Interviewer: What surface does this nanobody cover on its target, a DUF4369 domain-containing protein from Bacteroidota?

The target sequence is MLFGLFLLLNLYSCGFAYVQHVTGKYFIVGVDTKEDVGLSYKLASGEYIGKAPGKLLQYGFNDRFLVANTLEPDDSSTSFYVIDMTKDSDFAHEKIFRIGPLSELEYNQNWNNRLNIRLKNVR

The starting nanobody is EVQLVESGGGLVQTGGSLRLSCTASGSLSNFQIMGWYRQVPGTQYELVAGITLLGYTRYEDSVKGRFTISRDNAKNTLYLQMNSLKPEDTGMYYCAGATSRNINLSWGQGTQVTVSS

Designer: It covers a strand running through the target's Glu47, Ile49 and Gly50, and a neighboring stretch bearing Phe91, His93 and Glu94. Numbering is sequential along each chain, not by an antibody scheme. All structures and outcomes here come from computation, with nothing measured experimentally.

Interviewer: What does Leu105→His in the binder's CDR3 do?

Designer: It is predicted to destabilize the complex. Leucine lies against the target's His93 and hydrogen-bonds through its backbone to Glu94. Histidine holds neither contact, perhaps being too polar here.

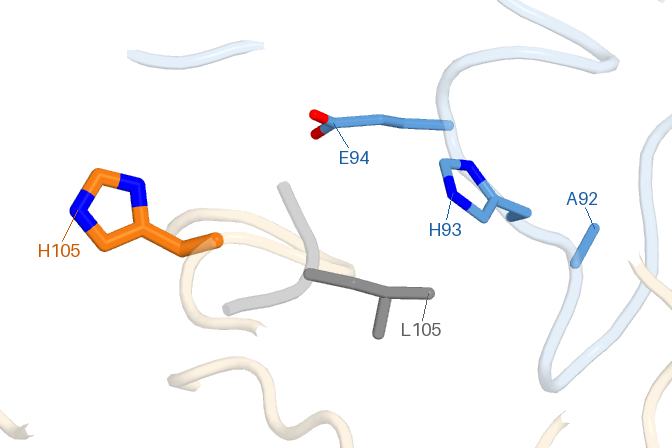
Leu105→His near the target's Ala92, His93 and Glu94, with the old side chain gray, the new one orange and target residues blue. These views use one predicted model apiece and draw its polar contacts as dashes; some don't hold up in repeat predictions, and the text doesn't count them.

Interviewer: And Tyr56→Thr, in CDR2?

Designer: That mutant is much less likely to bind, by the model. Threonine seems too short to replace the ring resting on the target's Ser45. Despite new packing elsewhere, the binder's Gln32 and Thr52 also lose their hydrogen bonds to the target's Glu47.

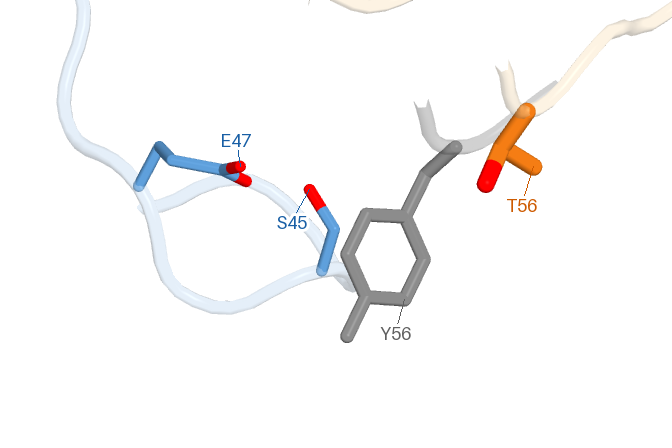
Tyr56→Thr beside the target's Ser45 and Glu47.

Interviewer: What about Gly50→Trp in CDR2 with Arg101→Tyr in CDR3?

Designer: Predicted stability falls sharply, and no reliable binding arrangement emerges. The binder's Gly50 only grazes the target's Phe91, and Arg101 makes just glancing contacts. Tryptophan may not fit, but either mutation could be responsible.

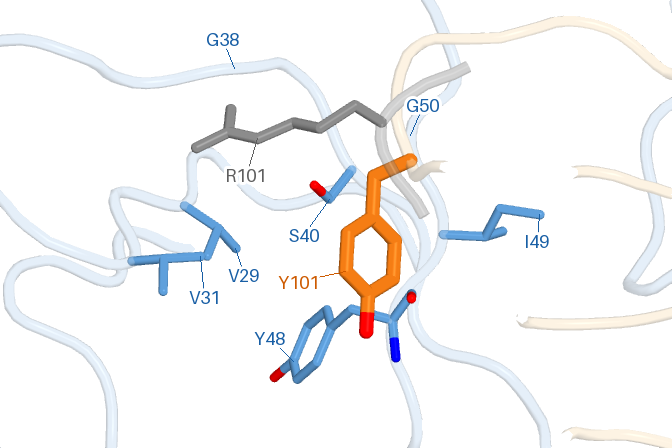
Arg101→Tyr, overlaid on the earlier pose, near the target's Val31, Tyr48, Ile49 and Gly50.

Interviewer: Gln32→Glu in CDR1, together with Ile51→Leu in CDR2?

Designer: The pair is predicted to destabilize the complex greatly. Glutamine hydrogen-bonds to the target's Glu47 and packs against Ile49; glutamate gives up both, possibly through charge repulsion. Position 51 skims the target's Phe91 either way, though its mutation may contribute.

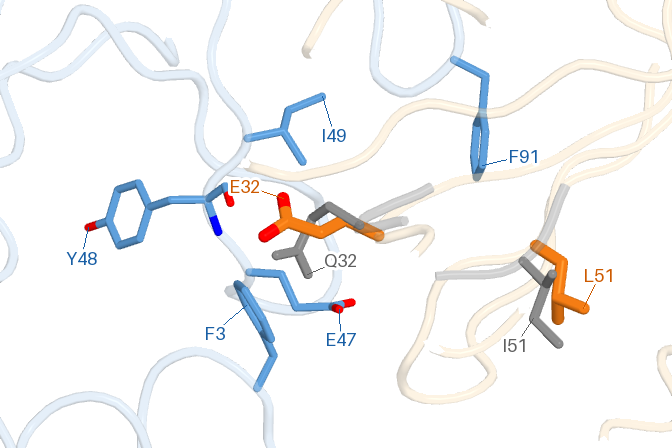
Gln32→Glu and Ile51→Leu with the target's Glu47, Tyr48, Ile49 and Phe91.

Interviewer: How does Leu105→Phe fare?

Designer: It is predicted to stabilize the complex, and becomes the working design. Phenylalanine preserves leucine's contacts and adds the target's Ala92, suggesting that a broad nonpolar ring suits this patch. The binder's Ile103 also trades the target's Ile49 and Phe97 for Ala52, Pro53 and Arg98.

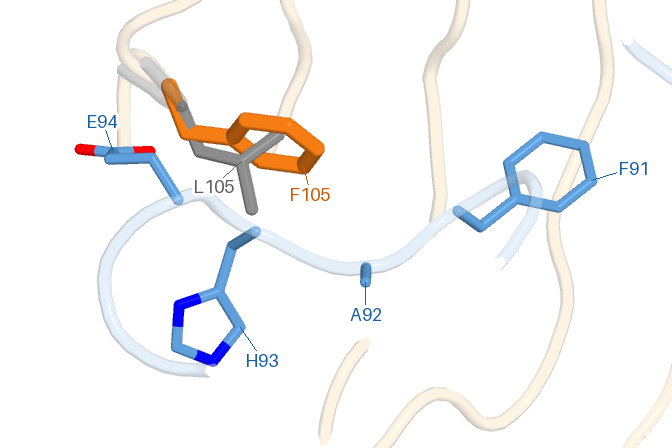
Leu105→Phe beside the target's Ala92, His93 and Glu94.

Interviewer: From there, Ile33→Val in CDR1?

Designer: Predicted stability hardly moves, so isoleucine stays. Both side chains meet the target's Ile49 and Phe91, making the extra carbon look dispensable.

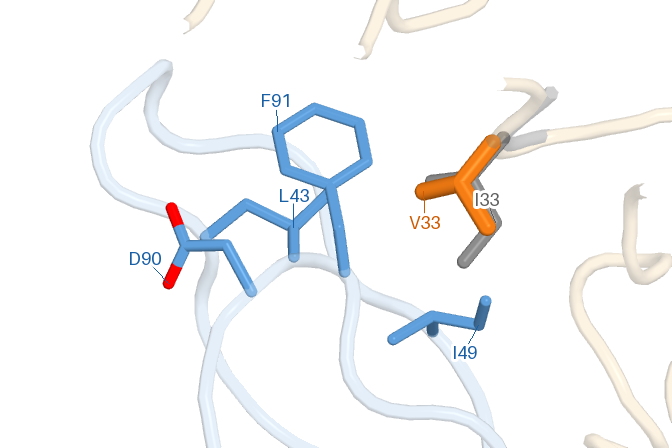
Ile33→Val near the target's Ile49 and Phe91.

Interviewer: What happens with Gly50→Ser in the binder?

Designer: By the model, binding becomes far less likely, with no dependable pose. Glycine's faint contact with the target's Phe91 doesn't explain that. Since the tryptophan mutant also fares badly, there may be no room for a side chain.

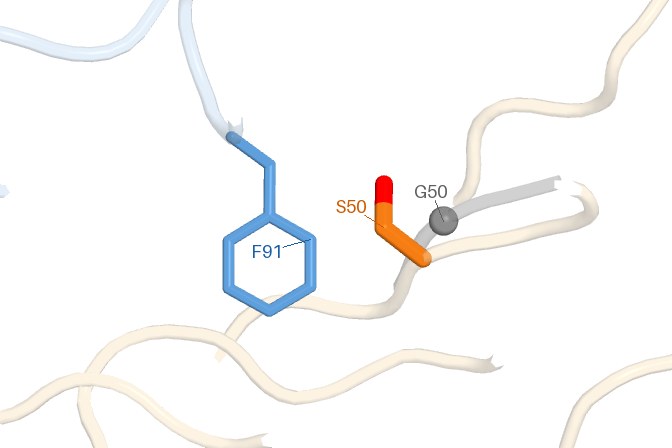
Gly50→Ser in the binder, next to the target's Phe91.

Interviewer: Leu54→Ile, in CDR2?

Designer: The mutant is about as likely to bind, by the model, and isn't kept. Either isomer packs against the target's Glu47 and hydrogen-bonds to it through the backbone.

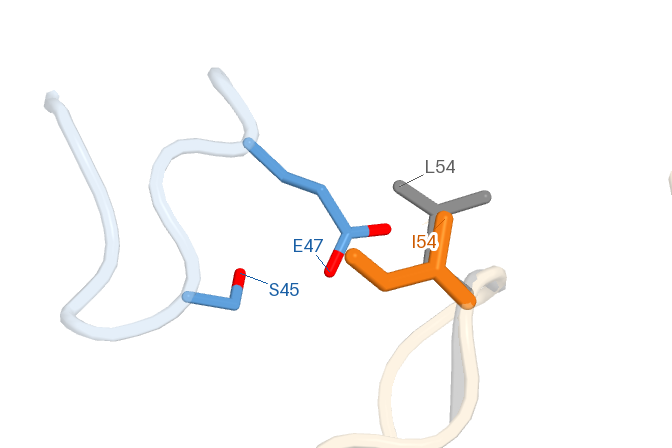
Leu54→Ile near the target's Ser45 and Glu47.

Interviewer: Take Arg58→Lys in CDR2 with Ile103→Pro in CDR3.

Designer: Predicted stability is roughly unchanged, and the working design stands. Lysine still touches the target's Phe91 but lacks arginine's salt bridge to Asp90. Proline covers the target's Gly50 through Pro53, losing only Arg98. Both lost contacts appear expendable.

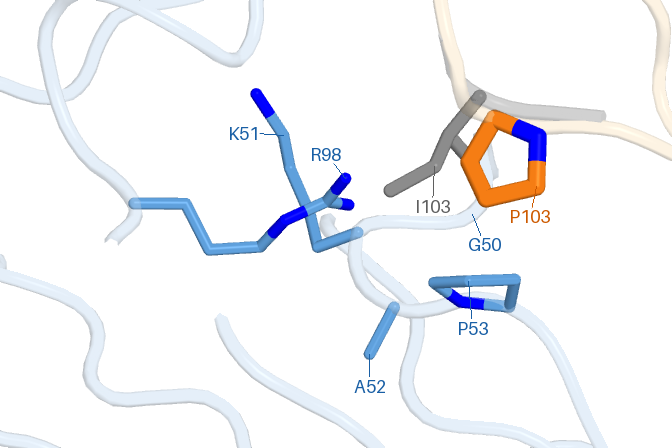
Ile103→Pro with the target's Gly50 through Pro53 and Arg98.

Interviewer: And Ile33→Phe with Tyr56→Arg?

Designer: They are predicted to destabilize the complex severely, leaving no trustworthy pose. Phenylalanine may crowd the target's Ile49 and Phe91, where isoleucine fits, while arginine removes a ring now lying across the target's Ala44, Ser45 and Phe91.

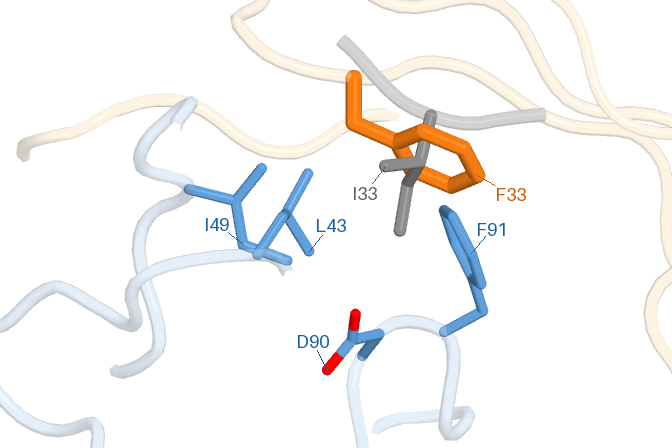
Ile33→Phe beside the target's Leu43, Ile49 and Phe91.

Interviewer: Suppose Ile33→Val comes with Arg58→Thr.

Designer: The model finds no real difference, so neither is adopted. Valine keeps isoleucine's contacts, and threonine still meets the target's Phe91. The salt bridge to the target's Asp90 again seems optional.

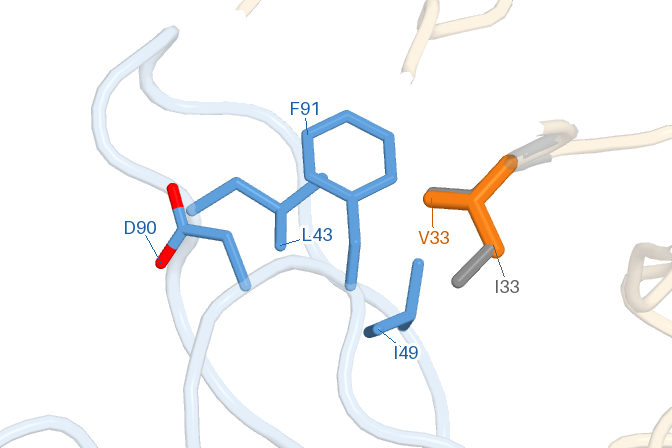
Ile33→Val with the target's Ile49, Asp90 and Phe91.

Interviewer: Ile33→Phe with Tyr56→Lys?

Designer: This mutant is far less likely to bind, by the model, which cannot place it reliably. As with arginine, a flexible charged chain replaces tyrosine's flat ring, and its effect can't be separated from possible crowding at 33.

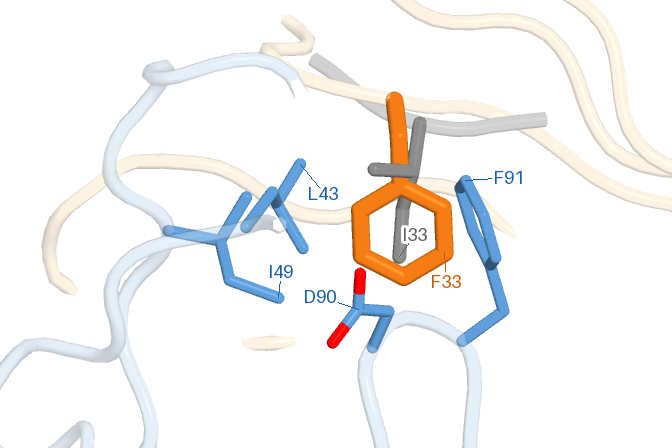
Ile33→Phe near the target's Ile49, Asp90 and Phe91.

Interviewer: What does Leu54→Ala do?

Designer: It leaves predicted stability about level, and leucine remains. Even alanine retains the packing and backbone bond with the target's Glu47, although the binder's Leu53 loses its own bond there. Side-chain size seems unimportant at 54.

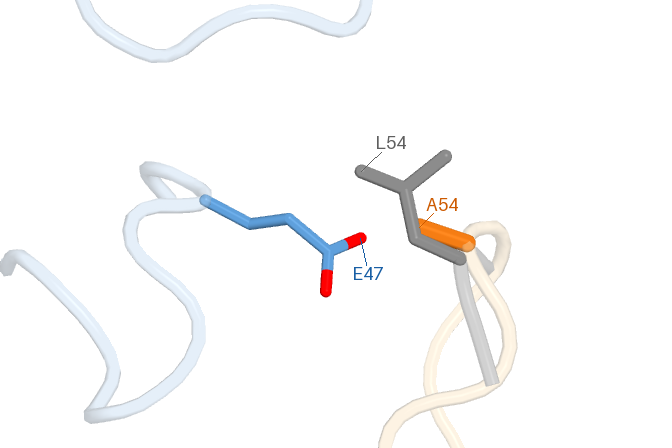
Leu54→Ala beside the target's Glu47.

Interviewer: How about Tyr56→Trp with Phe105→Asp?

Designer: A large destabilization is predicted. Tryptophan keeps tyrosine's contacts, but aspartate abandons the target's Ala92 and His93 and only brushes Glu94, which may repel it. The binder shifts, breaking its backbone bonds from 53 and 54 to the target's Glu47. Aspartate is the likelier cause, though that is an inference.

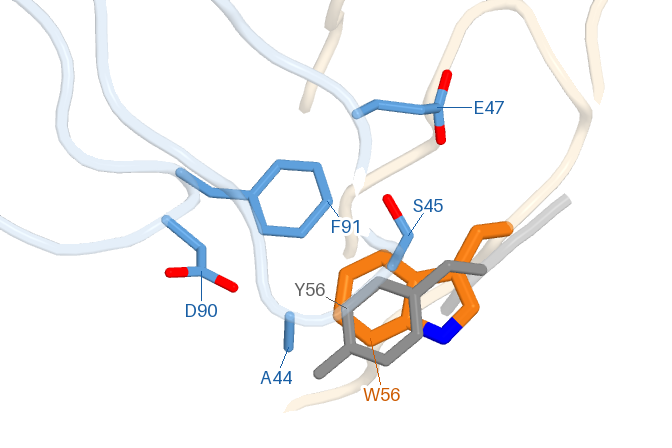
Tyr56→Trp near the target's Ala44, Ser45 and Phe91.

Interviewer: And Ile51→Pro?

Designer: Binding is much less likely, by the model, and no convincing pose remains. Isoleucine scarcely reaches the target's Phe91, so contacts explain little. Proline, lacking a backbone NH, may distort the binder's strand.

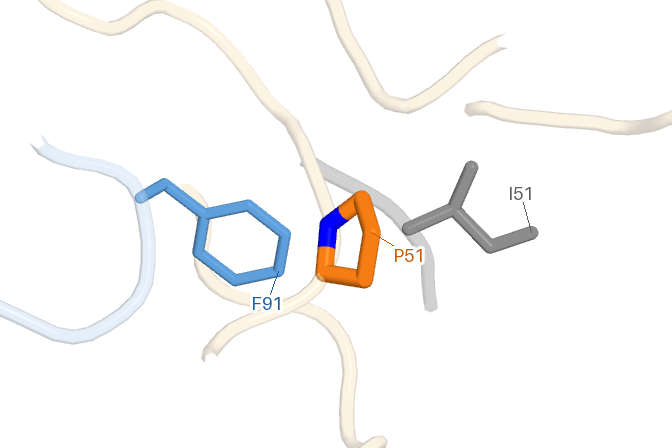
Ile51→Pro, overlaid on the earlier pose, near the target's Phe91.

Interviewer: What about Leu53→Gly in CDR2 with Ser100→Arg in CDR3?

Designer: Together they are predicted to stabilize the complex, and both enter the working design. Glycine keeps the backbone bond to the target's Glu47. Serine only skims the target's strand, and arginine finds no lasting partner. The binder's Gln32 switches its hydrogen bond from the target's Glu47 to the Tyr48 backbone. These contacts don't clearly explain the gain or assign it to either mutation.

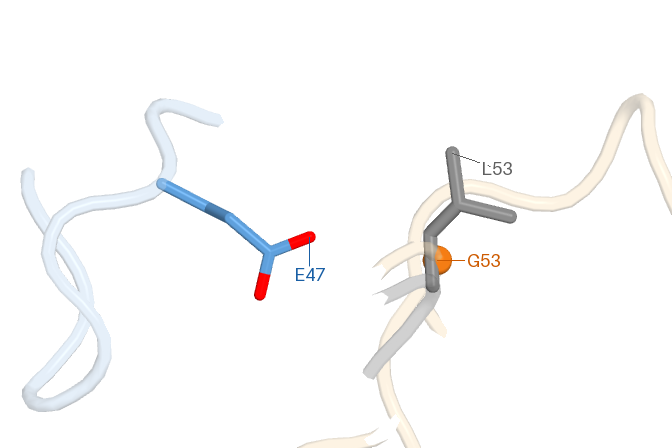
Leu53→Gly beside the target's Glu47.

Interviewer: On that design, Gly53→Arg with Phe105→Tyr?

Designer: The mutant is less likely to bind, by the model. Tyrosine keeps phenylalanine's contacts and adds a hydrogen bond to the backbone of the target's Ala92, but arginine loses the backbone bond to Glu47. That loss may matter, though neither mutation is isolated.

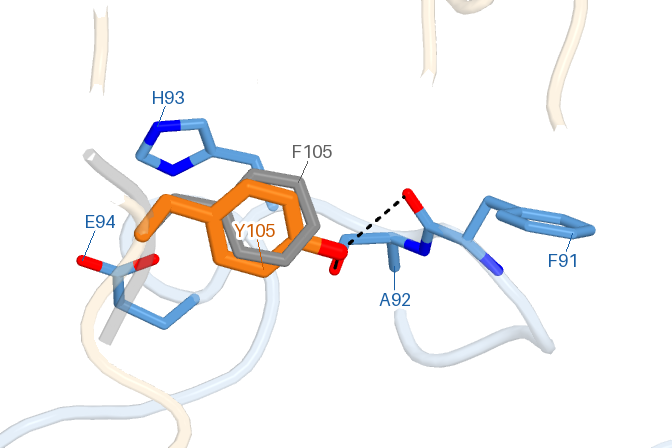
Phe105→Tyr with the target's Ala92, His93 and Glu94.

Interviewer: Asn104→Asp, in CDR3?

Designer: Predicted stability is essentially the same, so asparagine stays. Its hydrogen bond to the target's Arg98 becomes a salt bridge, but the new charge sits near the target's Glu94. Attraction and repulsion plausibly cancel.

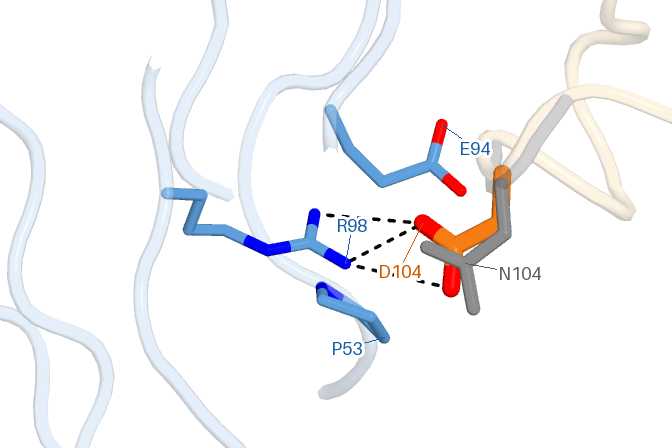
Asn104→Asp near the target's Glu94 and Arg98.

Interviewer: And Ile103→Val with Asn104→Asp?

Designer: By the model, binding is about equally likely, and the working design is unchanged. Aspartate makes the same trade, while the shorter valine loses the target's Lys51 but still covers Gly50, Ala52 and Pro53.

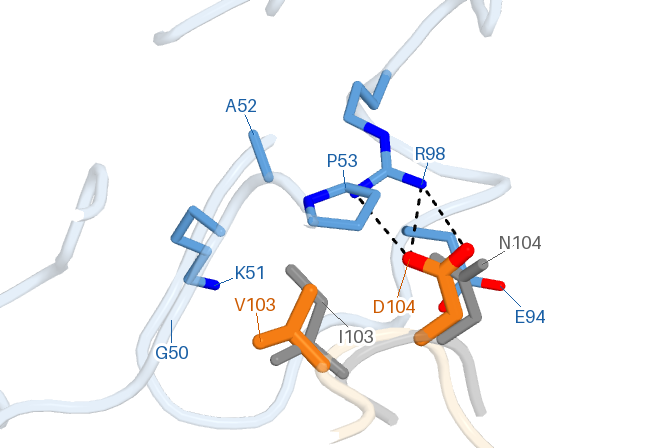
Ile103→Val and Asn104→Asp with the target's Gly50 through Pro53, Glu94 and Arg98.

Interviewer: Which design comes out best overall?

Designer: The one carrying Leu105→Phe, Leu53→Gly and Ser100→Arg. It has a confidently modelled interface and is more likely to bind than the start, by the model.

Its sequence is EVQLVESGGGLVQTGGSLRLSCTASGSLSNFQIMGWYRQVPGTQYELVAGITGLGYTRYEDSVKGRFTISRDNAKNTLYLQMNSLKPEDTGMYYCAGATRRNINFSWGQGTQVTVSS

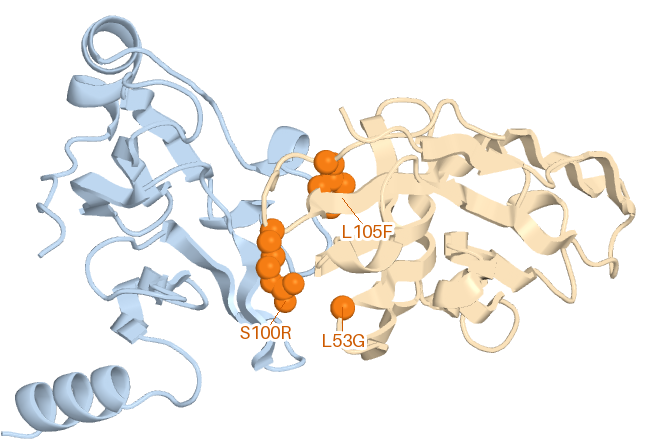
The whole final complex, with the target pale blue, the binder pale orange and side chains that differ from the start as orange spheres.

Interviewer: So what does this target want from a binder?

Designer: The predictions favor nonpolar cover for the target's Phe91, supplied by the binder's isoleucine or valine at 33, Tyr56 and framework Leu47. They favor phenylalanine at 105 against the target's His93, and hydrogen bonds to the target's Glu47 from the binder's Thr52 and backbone at 53 and 54. Gly53 and Arg100 are favored as a pair, while binder positions 54, 58, 103 and 104 tolerate the substitutions tried.

In the binder, the predictions argue against replacing Gly50, and against proline at 51, threonine at 56 or histidine at 105. Glutamate at 32, phenylalanine at 33, positive charge at 56 and aspartate at 105 also look unfavorable, though each appears only alongside another mutation.